# Meeting a Charged Groove: A Minibinder Against a Flavobacterial Glyoxalase

The target is a glyoxalase from Flavobacteriales, possibly one domain of the full protein. The site chosen on it poses a mixed chemical problem. Near its start, P9 and L12 offer a small nonpolar patch. Around that patch lie acids (E14, E20, E21, D117) and bases (K18, R29, K33, R106, R112), often close together. A binder must cover the patch while placing each charge beside an opposite one.

Every structure and every outcome below was computed by scoring modelled interfaces; nothing was measured in a laboratory.

Target sequence: MDKVRPNLPESLVEGNLKEEELFQNMVLRPVIKMQHDILILRVQSHFLSKKVVFHMLDKKKRINAIESAFQNDNQFKKEIQGMILGQLTKEEFLTYLKSERSINKRIIQMVRNRMLDSILELS

The 90-residue starting binder is a bundle of helices, and its helices 3, 4 and 5, with the loops beside them, face the target.

Starting design: SEQEEEDDAALAVLLRIASDPEARERLLAGGPLSESDRARALRALQRAGWRDERAFVQRMRRRFRRVEDPDLRRAGIAVLDQAYDFLHDF

Co-folded model of the target and the binder:
């Protein structure tokens, strides 16, 4: 039960979606949600290793710390990307390889936004 | 631009939902969108904001601050927030 992708609501896949938008909604979003708990742990561990006492920061500083990690820490970004890409099927990974740079960037943006939306869990 | 056109279309959808008297009353009382209105709002969010849904919400909140009717403004923000929360929970 721990590693099962969530079902997609029909509204995320209806209509004439661009190929990148469809990959985002059918693959990236379900995988990122499936990985939520360990993404939270990865981010908490990252701040611990940087000696950032996250729960003692005010809200603005918490937001800035998250944004800085996802913007400026290349090793952290690659770790996050690997946690998502490692869950892809072979067929999904072949699709990913066609647009690596774009999808890598989108993964970081989506995970950052998820962590910002879940900021209370990071304390 | 194409983004501005998509944002305009999305805003129109969100305001149309918020303008319905029954939906507005329910939203102002803190109640949920109907399933059909949530689906419509989510499709608008995806059309205009799929590249960065959080940034889209921030852009739409700025647009709603310019809506003069305070009840329509509050109901519209509620439509926006519920669509985004549903997307986040999925």
């Amino acid at each position: 039960m721990d590693k099962v992708r969530p079902n997609l609501p029909e509204s995320l896949v209806e209509g004439n979606l661009k190929e990148e938008e469809l990959f985002q909604n059918m693959v990236l979003r379900p995988v990122i949600k499936m990985q939520h708990d360990i993404l939270i742990l990865r981010v908490q561990s990252h701040f611990l290793s940087k000696k950032v006492v996250f729960h003692m920061l005010d809200k603005k500083k918490r937001i800035n710390a998250i944004e800085s990690a996802f913007q400026n820490d290349n090793q952290f970004k690659k770790e996050i990307q690997g946690m998502i890409l490692g869950q892809l099927t072979k067929e999904e990974f072949l699709t990913y390889l066609k647009s690596e740079r774009s999808i890598n960037k989108r993964i970081i943006q989506m995970v950052r936004n998820r962590m910002l939306d879940s900021i209370l869990e990071l304390s | 631009s194409e983004q501005e056109e998509e944002d305009d279309a999305a805003l129109a959808v969100l305001l149309r939902i918020a303008s319905d008297p029954e939906a507005r009353e329910r939203l102002l009382a803190g109640g949920p969108l109907s399933e059909s209105d949530r689906a419509r709002a989510l499709r608008a969010l995806q059309r205009a904001g799929w590249r960065d849904e959080r940034a889209f919400v921030q852009r739409m909140r700025r647009r709603f601050r310019r809506v003069e009717d305070p009840d329509l403004r509050r109901a519209g923000i509620a439509v926006l927030d519920q669509a985004y929360d549903f997307l986040h929970d999925f």

## The C-terminal loop and the turn after helix 3

Trial 1 made one edit, F to Y at position 90, in the binder's last loop. The phenylalanine packed on the target's L8, P9, L12 and R29. The binding call for this edit was a prediction of no real change relative to the working design, which stayed as it was. Y90 packed on N7, L8 and P9. Both side chains are aromatic, which may be why the exchange mattered so little.

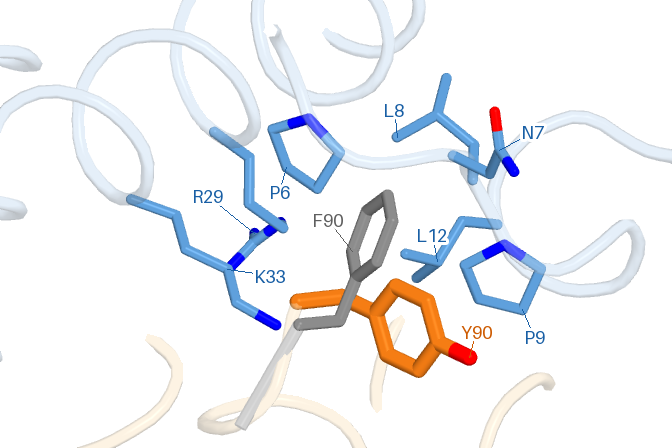
F to Y at position 90, with the old side chain in gray, the new one in orange and target residues including P9, L12 and R29 in blue. The close-ups each come from a single predicted structure, whose polar contacts are dashed; the text counts only contacts that most of the models share.

Trial 2 combined R to G at position 51, in the loop after helix 3, with H to S at position 88, on helix 5. R51 sat near the target's K18, a like charge, while its backbone hydrogen-bonded to R106. H88 packed on R114 and D117, and its backbone bonded to R114. Probably, the two edits leave the binder binding the target more tightly, so both were carried forward. G51 made a backbone hydrogen bond to Q109, and S88 only grazed R114 and D117. Elsewhere, the binder's R47 gained a salt bridge with E21. Relief of the repulsion near K18 may have helped, though the edits were not separated.

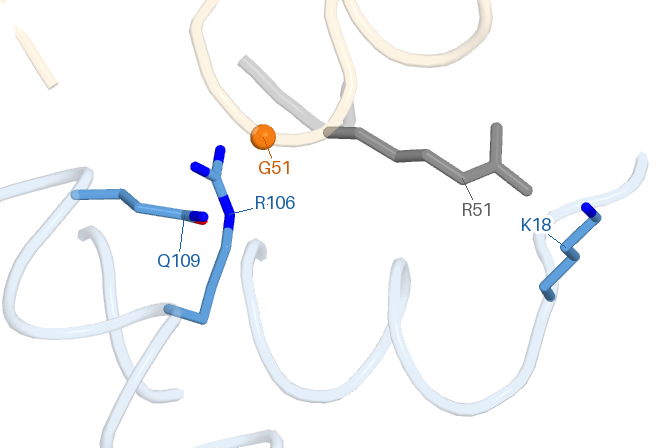
R to G at position 51, shown with the target's K18, R106 and Q109.

## Polar anchors on helices 3, 4 and 5

Trial 3 changed R to V at position 54, on helix 4. The arginine packed on the target's N113 and L116 and formed a salt bridge with D117. Relative to the working design, the edit was predicted to make a far poorer binder, and it was dropped. The model gave no dependable placement for V54, so its contacts cannot be read. Valine carries no charge to pair with D117, a likely part of the loss.

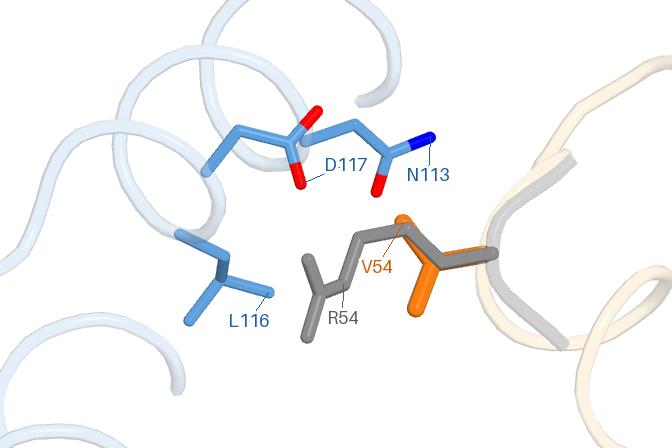
R to V at position 54, shown with the target's N113, L116 and D117.

Trial 4 paired Q to T at position 46, on helix 3, with Y to H at position 84, on helix 5. Q46 hydrogen-bonded to the target's N25; Y84 packed on D117 and hydrogen-bonded to it. Judged against the working design, the pair was predicted to confer greatly diminished binding and was not kept. Neither new residue could be placed with confidence. Threonine is shorter than glutamine and may not reach N25, but the share of each edit is unknown.

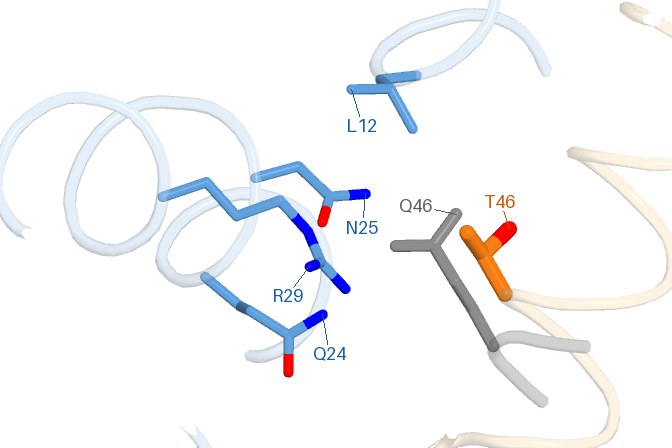
Q to T at position 46, shown with the target's L12, Q24, N25 and R29.

Trial 5 joined F to Y at position 86 and S to R at position 88, both on helix 5. F86 packed on the target's P9, and S88 only brushed R114 and D117. With these edits, the binder was predicted to grip the target worse, and the working design stood. Y86 still packed on P9, and R88 packed on D117. The new local contacts therefore do not explain the result. Losses elsewhere might: Q46 no longer bonded to N25, R47 lost its salt bridge with E21, and D89 lost the one with K33.

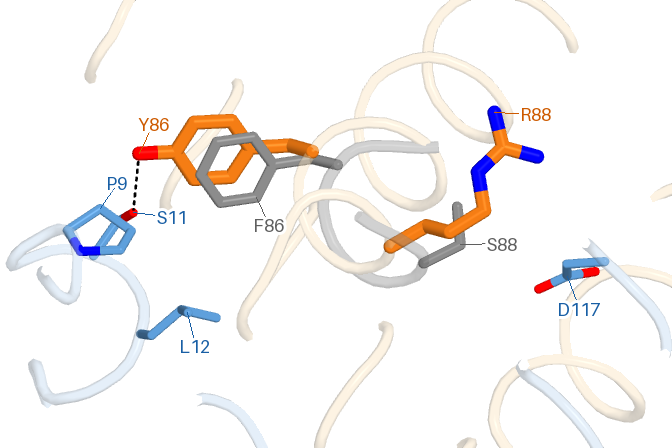
F to Y at position 86 and S to R at position 88, shown with the target's P9, S11, L12 and D117.

## The nonpolar patch around P9 and L12

Trial 6 brought F to L at position 86 together with F to Y at position 90. F86 packed on the target's P9, while F90 packed on P9, L12, R29 and K33. The pair versus the working design: stronger, by prediction, and both edits were carried forward. L86 kept its packing on P9. Y90 kept all its partners, added P6, and hydrogen-bonded to the backbone of N7. That extra polar contact may have contributed, but the same tyrosine alone had made little difference in the starting design, so the credit stays shared.

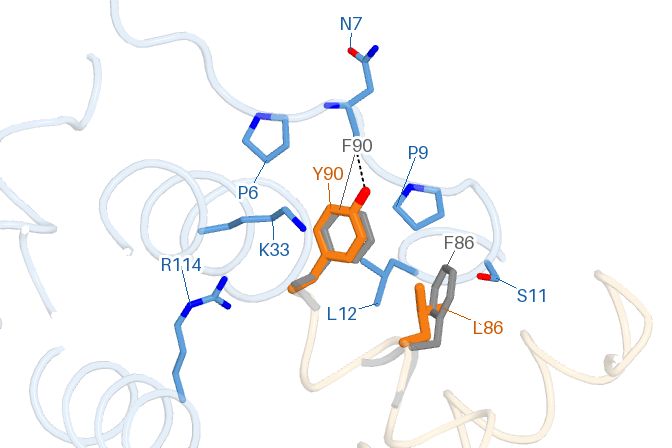
F to L at position 86 and F to Y at position 90, shown with target residues including P6, N7, P9 and L12.

Trial 7 combined L to F at position 11, on helix 1, with R to L at position 38, on helix 3. L11 had no steady contact with the target, and R38 only skimmed S11. The binding call for the pair was predicted improvement relative to the working design, which took up both. F11 still touched nothing on the target, while L38 packed on S11. Q46 also gained hydrogen bonds to Q24 and R29. Better packing by the uncharged leucine is a plausible cause, but an indirect effect of F11 cannot be excluded.

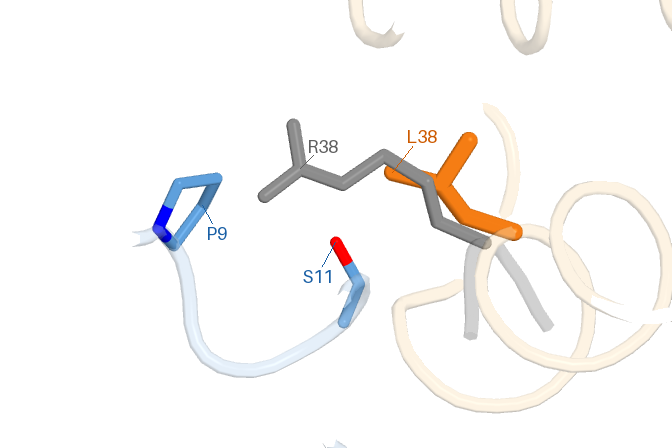
R to L at position 38, shown with the target's P9 and S11.

Trial 8 made four edits: Q to A at position 46, E to D at 53, A to E at 55 and Y to F at 90. Q46 hydrogen-bonded to the target's Q24, N25 and R29; E53 formed a salt bridge with R106; A55 had no steady contact; Y90 packed on P9, L12, R29 and K33. Probably, this set leaves the binder binding the target far less tightly, and it was set aside. A46 only grazed L12 and N25. D53 paired with R29 and R106, E55 stayed clear of the target, and F90 packed broadly over the patch. Alanine's lack of a hydrogen-bonding side chain may account for part of the drop.

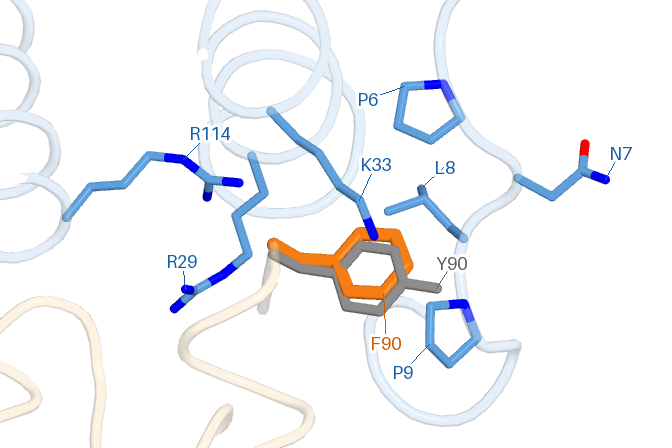
Y to F at position 90, shown with target residues including L8, P9, R29 and K33.

## The upper edge of helix 3 and its following turn

Trial 9 paired E to D at position 35 with R to N at position 43, both on helix 3. E35 lightly touched the target's E14, and the side chain of R43 hydrogen-bonded to the backbone of E14. Relative to the working design, the pair was predicted to make an equivalent binder, so nothing was carried forward. D35 lightly touched S11, and N43 only skimmed E14 and L17. R47 newly packed on K18, which may have offset the lost hydrogen bond.

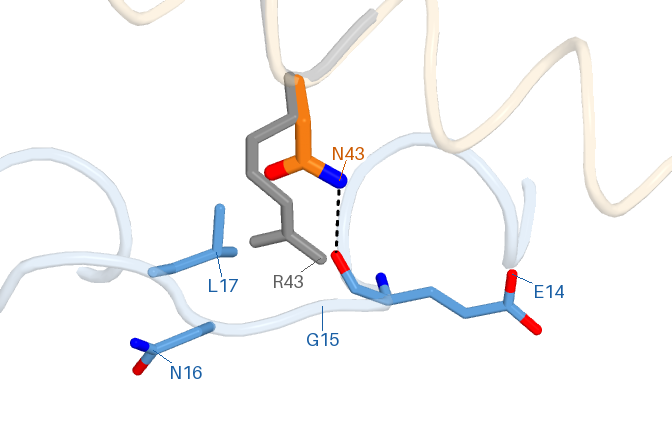
R to N at position 43, shown with the target's E14, G15, N16 and L17.

Trial 10 changed R to I at position 47, G to P at 51, D to P at 52 and E to D at 53. R47 formed a salt bridge with the target's E21 and hydrogen-bonded to the backbone of N16. G51 lightly touched R106, Q109 and R112; D52 paired with R112 and hydrogen-bonded to N113; E53 paired with R106. Judged against the working design, the set was predicted to confer severely diminished binding, and it was rejected. No new residue had a trustworthy placement. Two adjacent prolines would stiffen the turn, a possible cause among several.

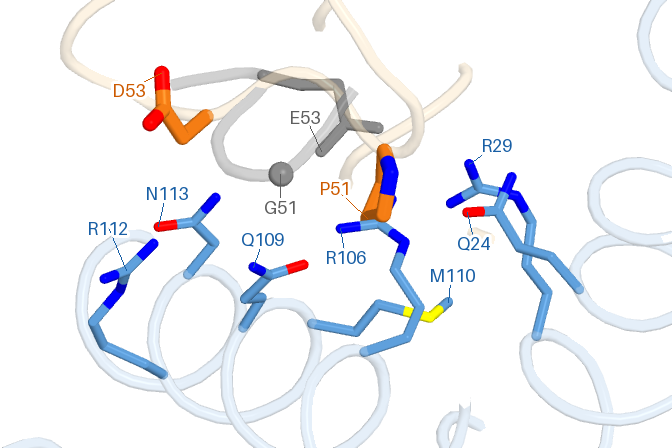
G to P at position 51 and E to D at position 53, with the variant laid onto the earlier design's pose beside target residues including R106, Q109 and R112.

Trial 11 joined R to M at position 43 with L to E at position 86. R43 hydrogen-bonded to the backbone of the target's E14, and L86 packed on P9 and L12. With this pair, the binder was predicted to grip the target worse, and the working design was retained. M43 packed on G15 and L17, and E86 hydrogen-bonded to S11. A charged glutamate probably suits the nonpolar patch less well than leucine, though Q46 also lost its bonds to Q24 and R29.

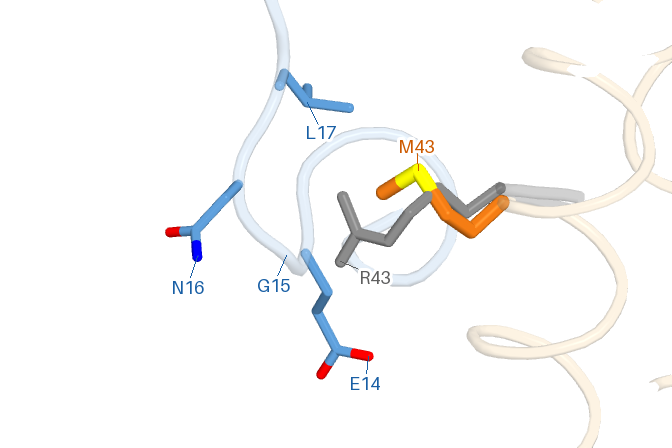
R to M at position 43, shown with the target's E14, G15, N16 and L17.

## Charge pairs across the three contact helices

Trial 12 combined R to M at position 54 with D to Q at position 89, at the end of helix 5. R54 packed on the target's N113 and L116 and paired with D117. D89 formed a salt bridge with K33, and its backbone hydrogen-bonded to the same residue. The pair versus the working design: far weaker, by prediction, and neither edit was kept. M54 still packed on N113, L116 and D117, and Q89 kept the backbone bond. Both salt bridges were gone, which likely outweighed the preserved packing.

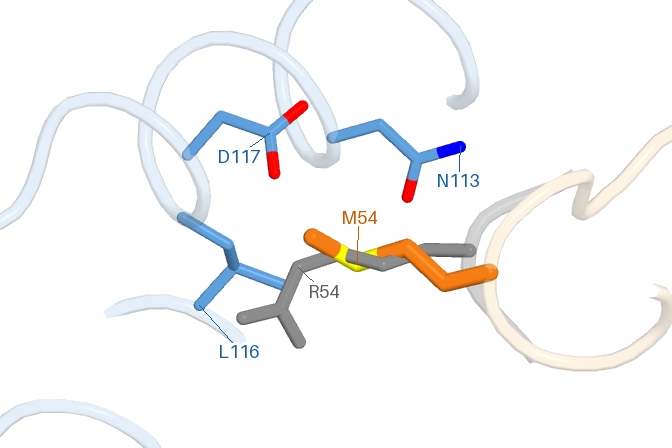
R to M at position 54, shown with the target's N113, L116 and D117.

Trial 13 paired R to H at position 43 with R to K at position 47. R43 hydrogen-bonded to the backbone of the target's E14. R47 bonded to the backbone of N16, packed on E21 and formed a salt bridge with it. The binding call was predicted weakening relative to the working design, which did not change. K47 reproduced every contact of R47, while H43 packed on G15 and bonded to the backbone of N16. The local contacts do not explain the result, though Q46 lost its bonds to Q24 and R29.

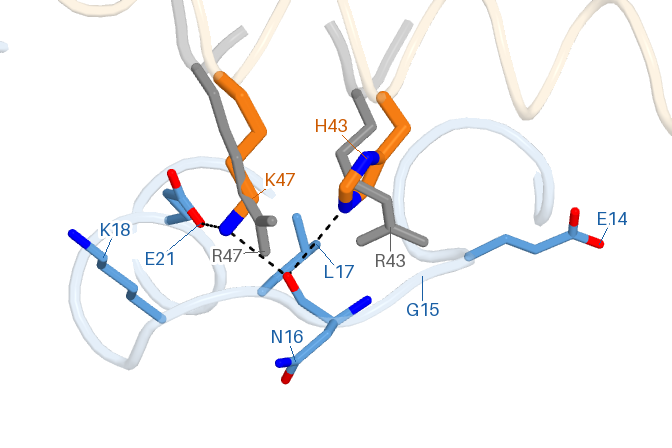
R to H at position 43 and R to K at position 47, shown with target residues including E14, N16, K18 and E21.

Trial 14 made two edits on helix 5, L to F at position 87 and S to A at position 88. L87 packed on the target's R29, and S88 lightly touched R114 and D117. Probably, the pair leaves the binder binding the target less tightly, so it was left out. F87 kept the packing and added a backbone hydrogen bond to R29; A88 made one to R114. These gains do not account for the decline, but Q46 again lost its bonds to Q24 and R29.

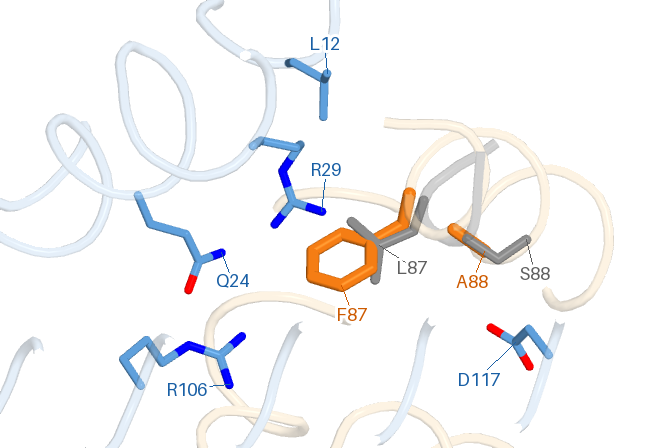
L to F at position 87 and S to A at position 88, shown with target residues including L12, R29 and D117.

Trial 15 changed R to K at position 54, L to I at 86, D to E at 89 and Y to E at 90. R54 paired with the target's D117, L86 packed on P9 and L12, D89 paired with K33, and Y90 packed on P9, L12, R29 and K33. Relative to the working design, the set was predicted to make a far poorer binder, and it was discarded. None of the four could be placed reliably. Losing the aromatic ring at position 90 may have hurt, but the set hides each edit's share.

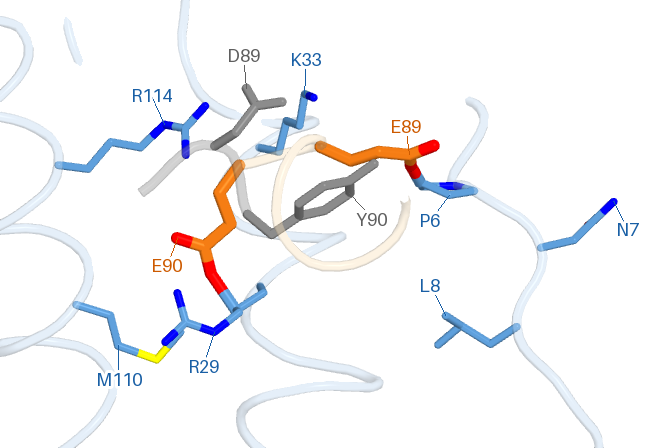
D to E at position 89 and Y to E at position 90, shown with target residues including L8, R29 and K33.

Trial 16 changed A to D at position 39, Q to E at 46, R to H at 54 and Y to P at 90. A39 packed on the target's S11 and E14; Q46 hydrogen-bonded to Q24, N25 and R29; R54 paired with D117; Y90 packed on P9, L12, R29 and K33. Judged against the working design, the set was predicted to confer much diminished binding and went no further. Again, no new residue had a dependable placement. An aspartate at position 39 would bring a negative charge towards E14, one likely fault among several.

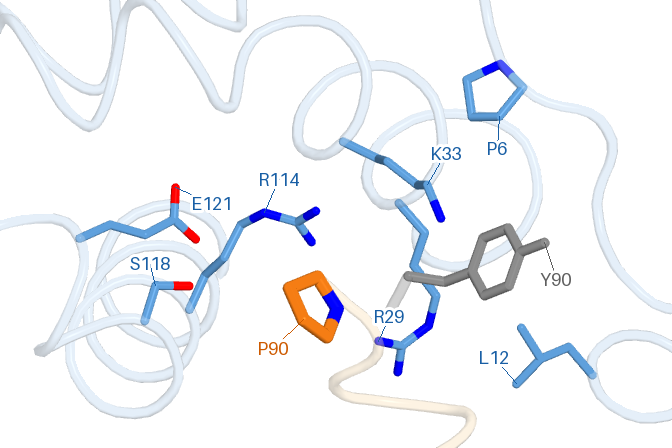
Y to P at position 90, with the variant laid onto the earlier design's pose beside target residues including L12, R29 and K33.

## Position 50 and its neighbours

Trial 17 made a single edit, W to K at position 50, in the loop after helix 3. The tryptophan packed on the target's E20, E21, Q24 and R106. With K50, the binder was predicted to grip the target better, and the edit was carried forward. The lysine only grazed Q24, R106 and Q109. Its own contacts do not explain the gain, though D52 newly packed on Q109 and E53 hydrogen-bonded to Q24.

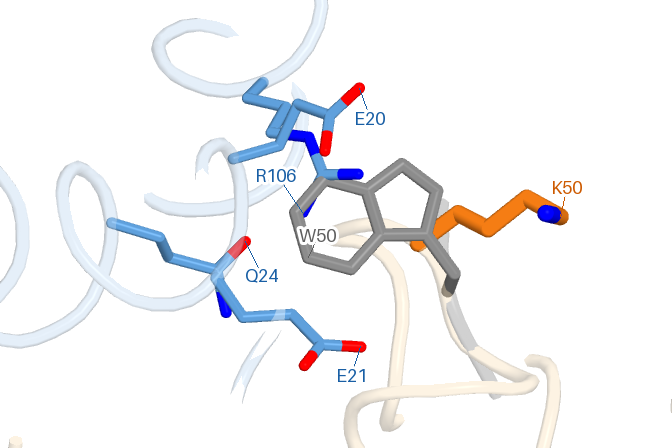
W to K at position 50, shown with the target's E20, E21, Q24 and R106.

Trial 18 changed Q to A at position 46, K to W at 50, G to R at 51 and D to E at 89. Q46 hydrogen-bonded to the target's N25 and R29, K50 and G51 made only light contacts, and D89 paired with K33. The set versus the working design: far weaker, by prediction, and it was not adopted. A46 lightly touched L12 and E21. W50 packed on E20 and E21, R51 again lay near K18, and E89 kept only a backbone bond to K33. The renewed like charge near K18 may have contributed, alongside the polar contacts lost at positions 46 and 89.

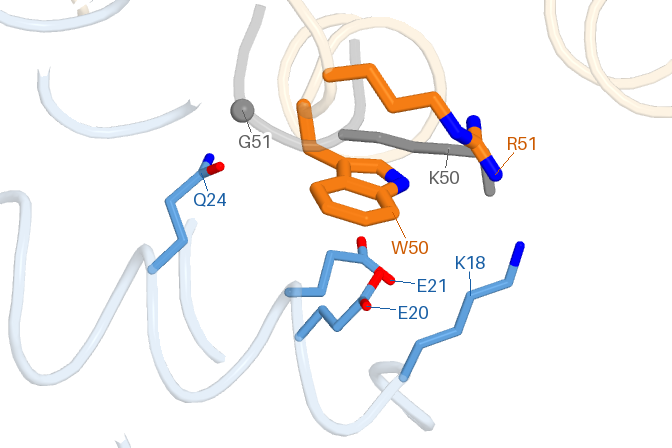
K to W at position 50 and G to R at position 51, with the old binder laid onto the new pose beside the target's K18, E20, E21 and Q24.

Trial 19 combined K to Y at position 50, Q to E at 58, E to R at 68 and S to K at 88. K50 only grazed the target's Q24, R106 and Q109, S88 lightly touched R114 and D117, and positions 58 and 68 had no steady contact. The binding call for the set was predicted improvement relative to the working design, and all four edits were carried forward. Y50 packed on E20, Q24 and R106, and K88 packed on D117; E58 and R68 remained clear of the target. The aromatic packing and the opposite charge beside D117 are plausible contributors, but nothing separates them.

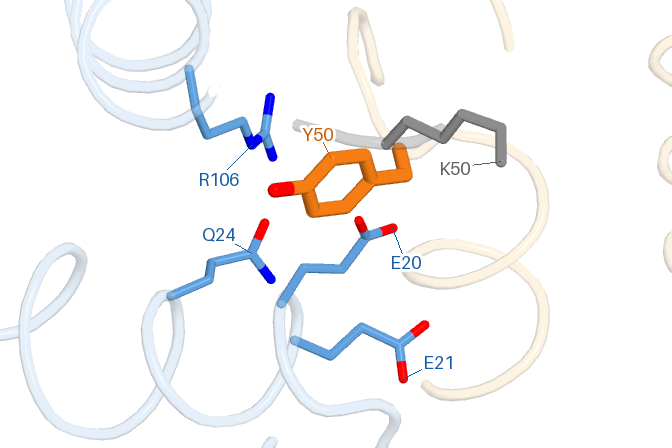
K to Y at position 50, shown with the target's E20, E21, Q24 and R106.

The design from trial 19 was the overall best, and its binding was predicted to be far better than that of the start.

Final design: SEQEEEDDAAFAVLLRIASDPEARERLLAGGPLSESDLARALRALQRAGYGDERAFVERMRRRFRRVRDPDLRRAGIAVLDQAYDLLKDY

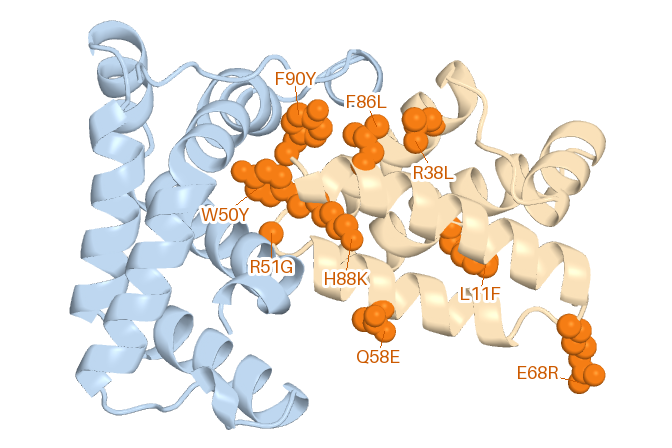
The whole final complex, with the target in pale blue, the binder in pale orange and the side chains that differ from the start as orange spheres.

## What this target wants from a binder

The predictions favor arginine at position 54, where it can pair with the target's D117 and pack on N113 and L116. Valine alone was costly there, and methionine, lysine and histidine all appeared in sets that fared far worse. Glutamine at position 46 seems similarly valuable for reaching Q24, N25 and R29. Threonine, alanine and glutamate each coincided with large losses, though never as lone edits. Aspartate at position 89, facing K33, has the same kind of support.

Over P9 and L12, the predictions favor a nonpolar side chain at position 86, with leucine in the best design, and an aromatic one at position 90. Phenylalanine and tyrosine were nearly interchangeable at 90 when tested alone. Glutamate at either position, or proline at 90, came only in sets that lost ground.

Position 50 warns against judging by contact alone: lysine was predicted to beat tryptophan despite touching less, and tyrosine then arrived in a better set. At position 51, glycine looks safer than an arginine near K18 or a stiff proline. Position 88 should be read cautiously, since lysine beside D117 came with a gain but arginine, also packed there, came with a loss. Overall, the predictions favor matching each charge to its opposite, keeping the patch covered, and avoiding edits that disturb Q46 from a distance.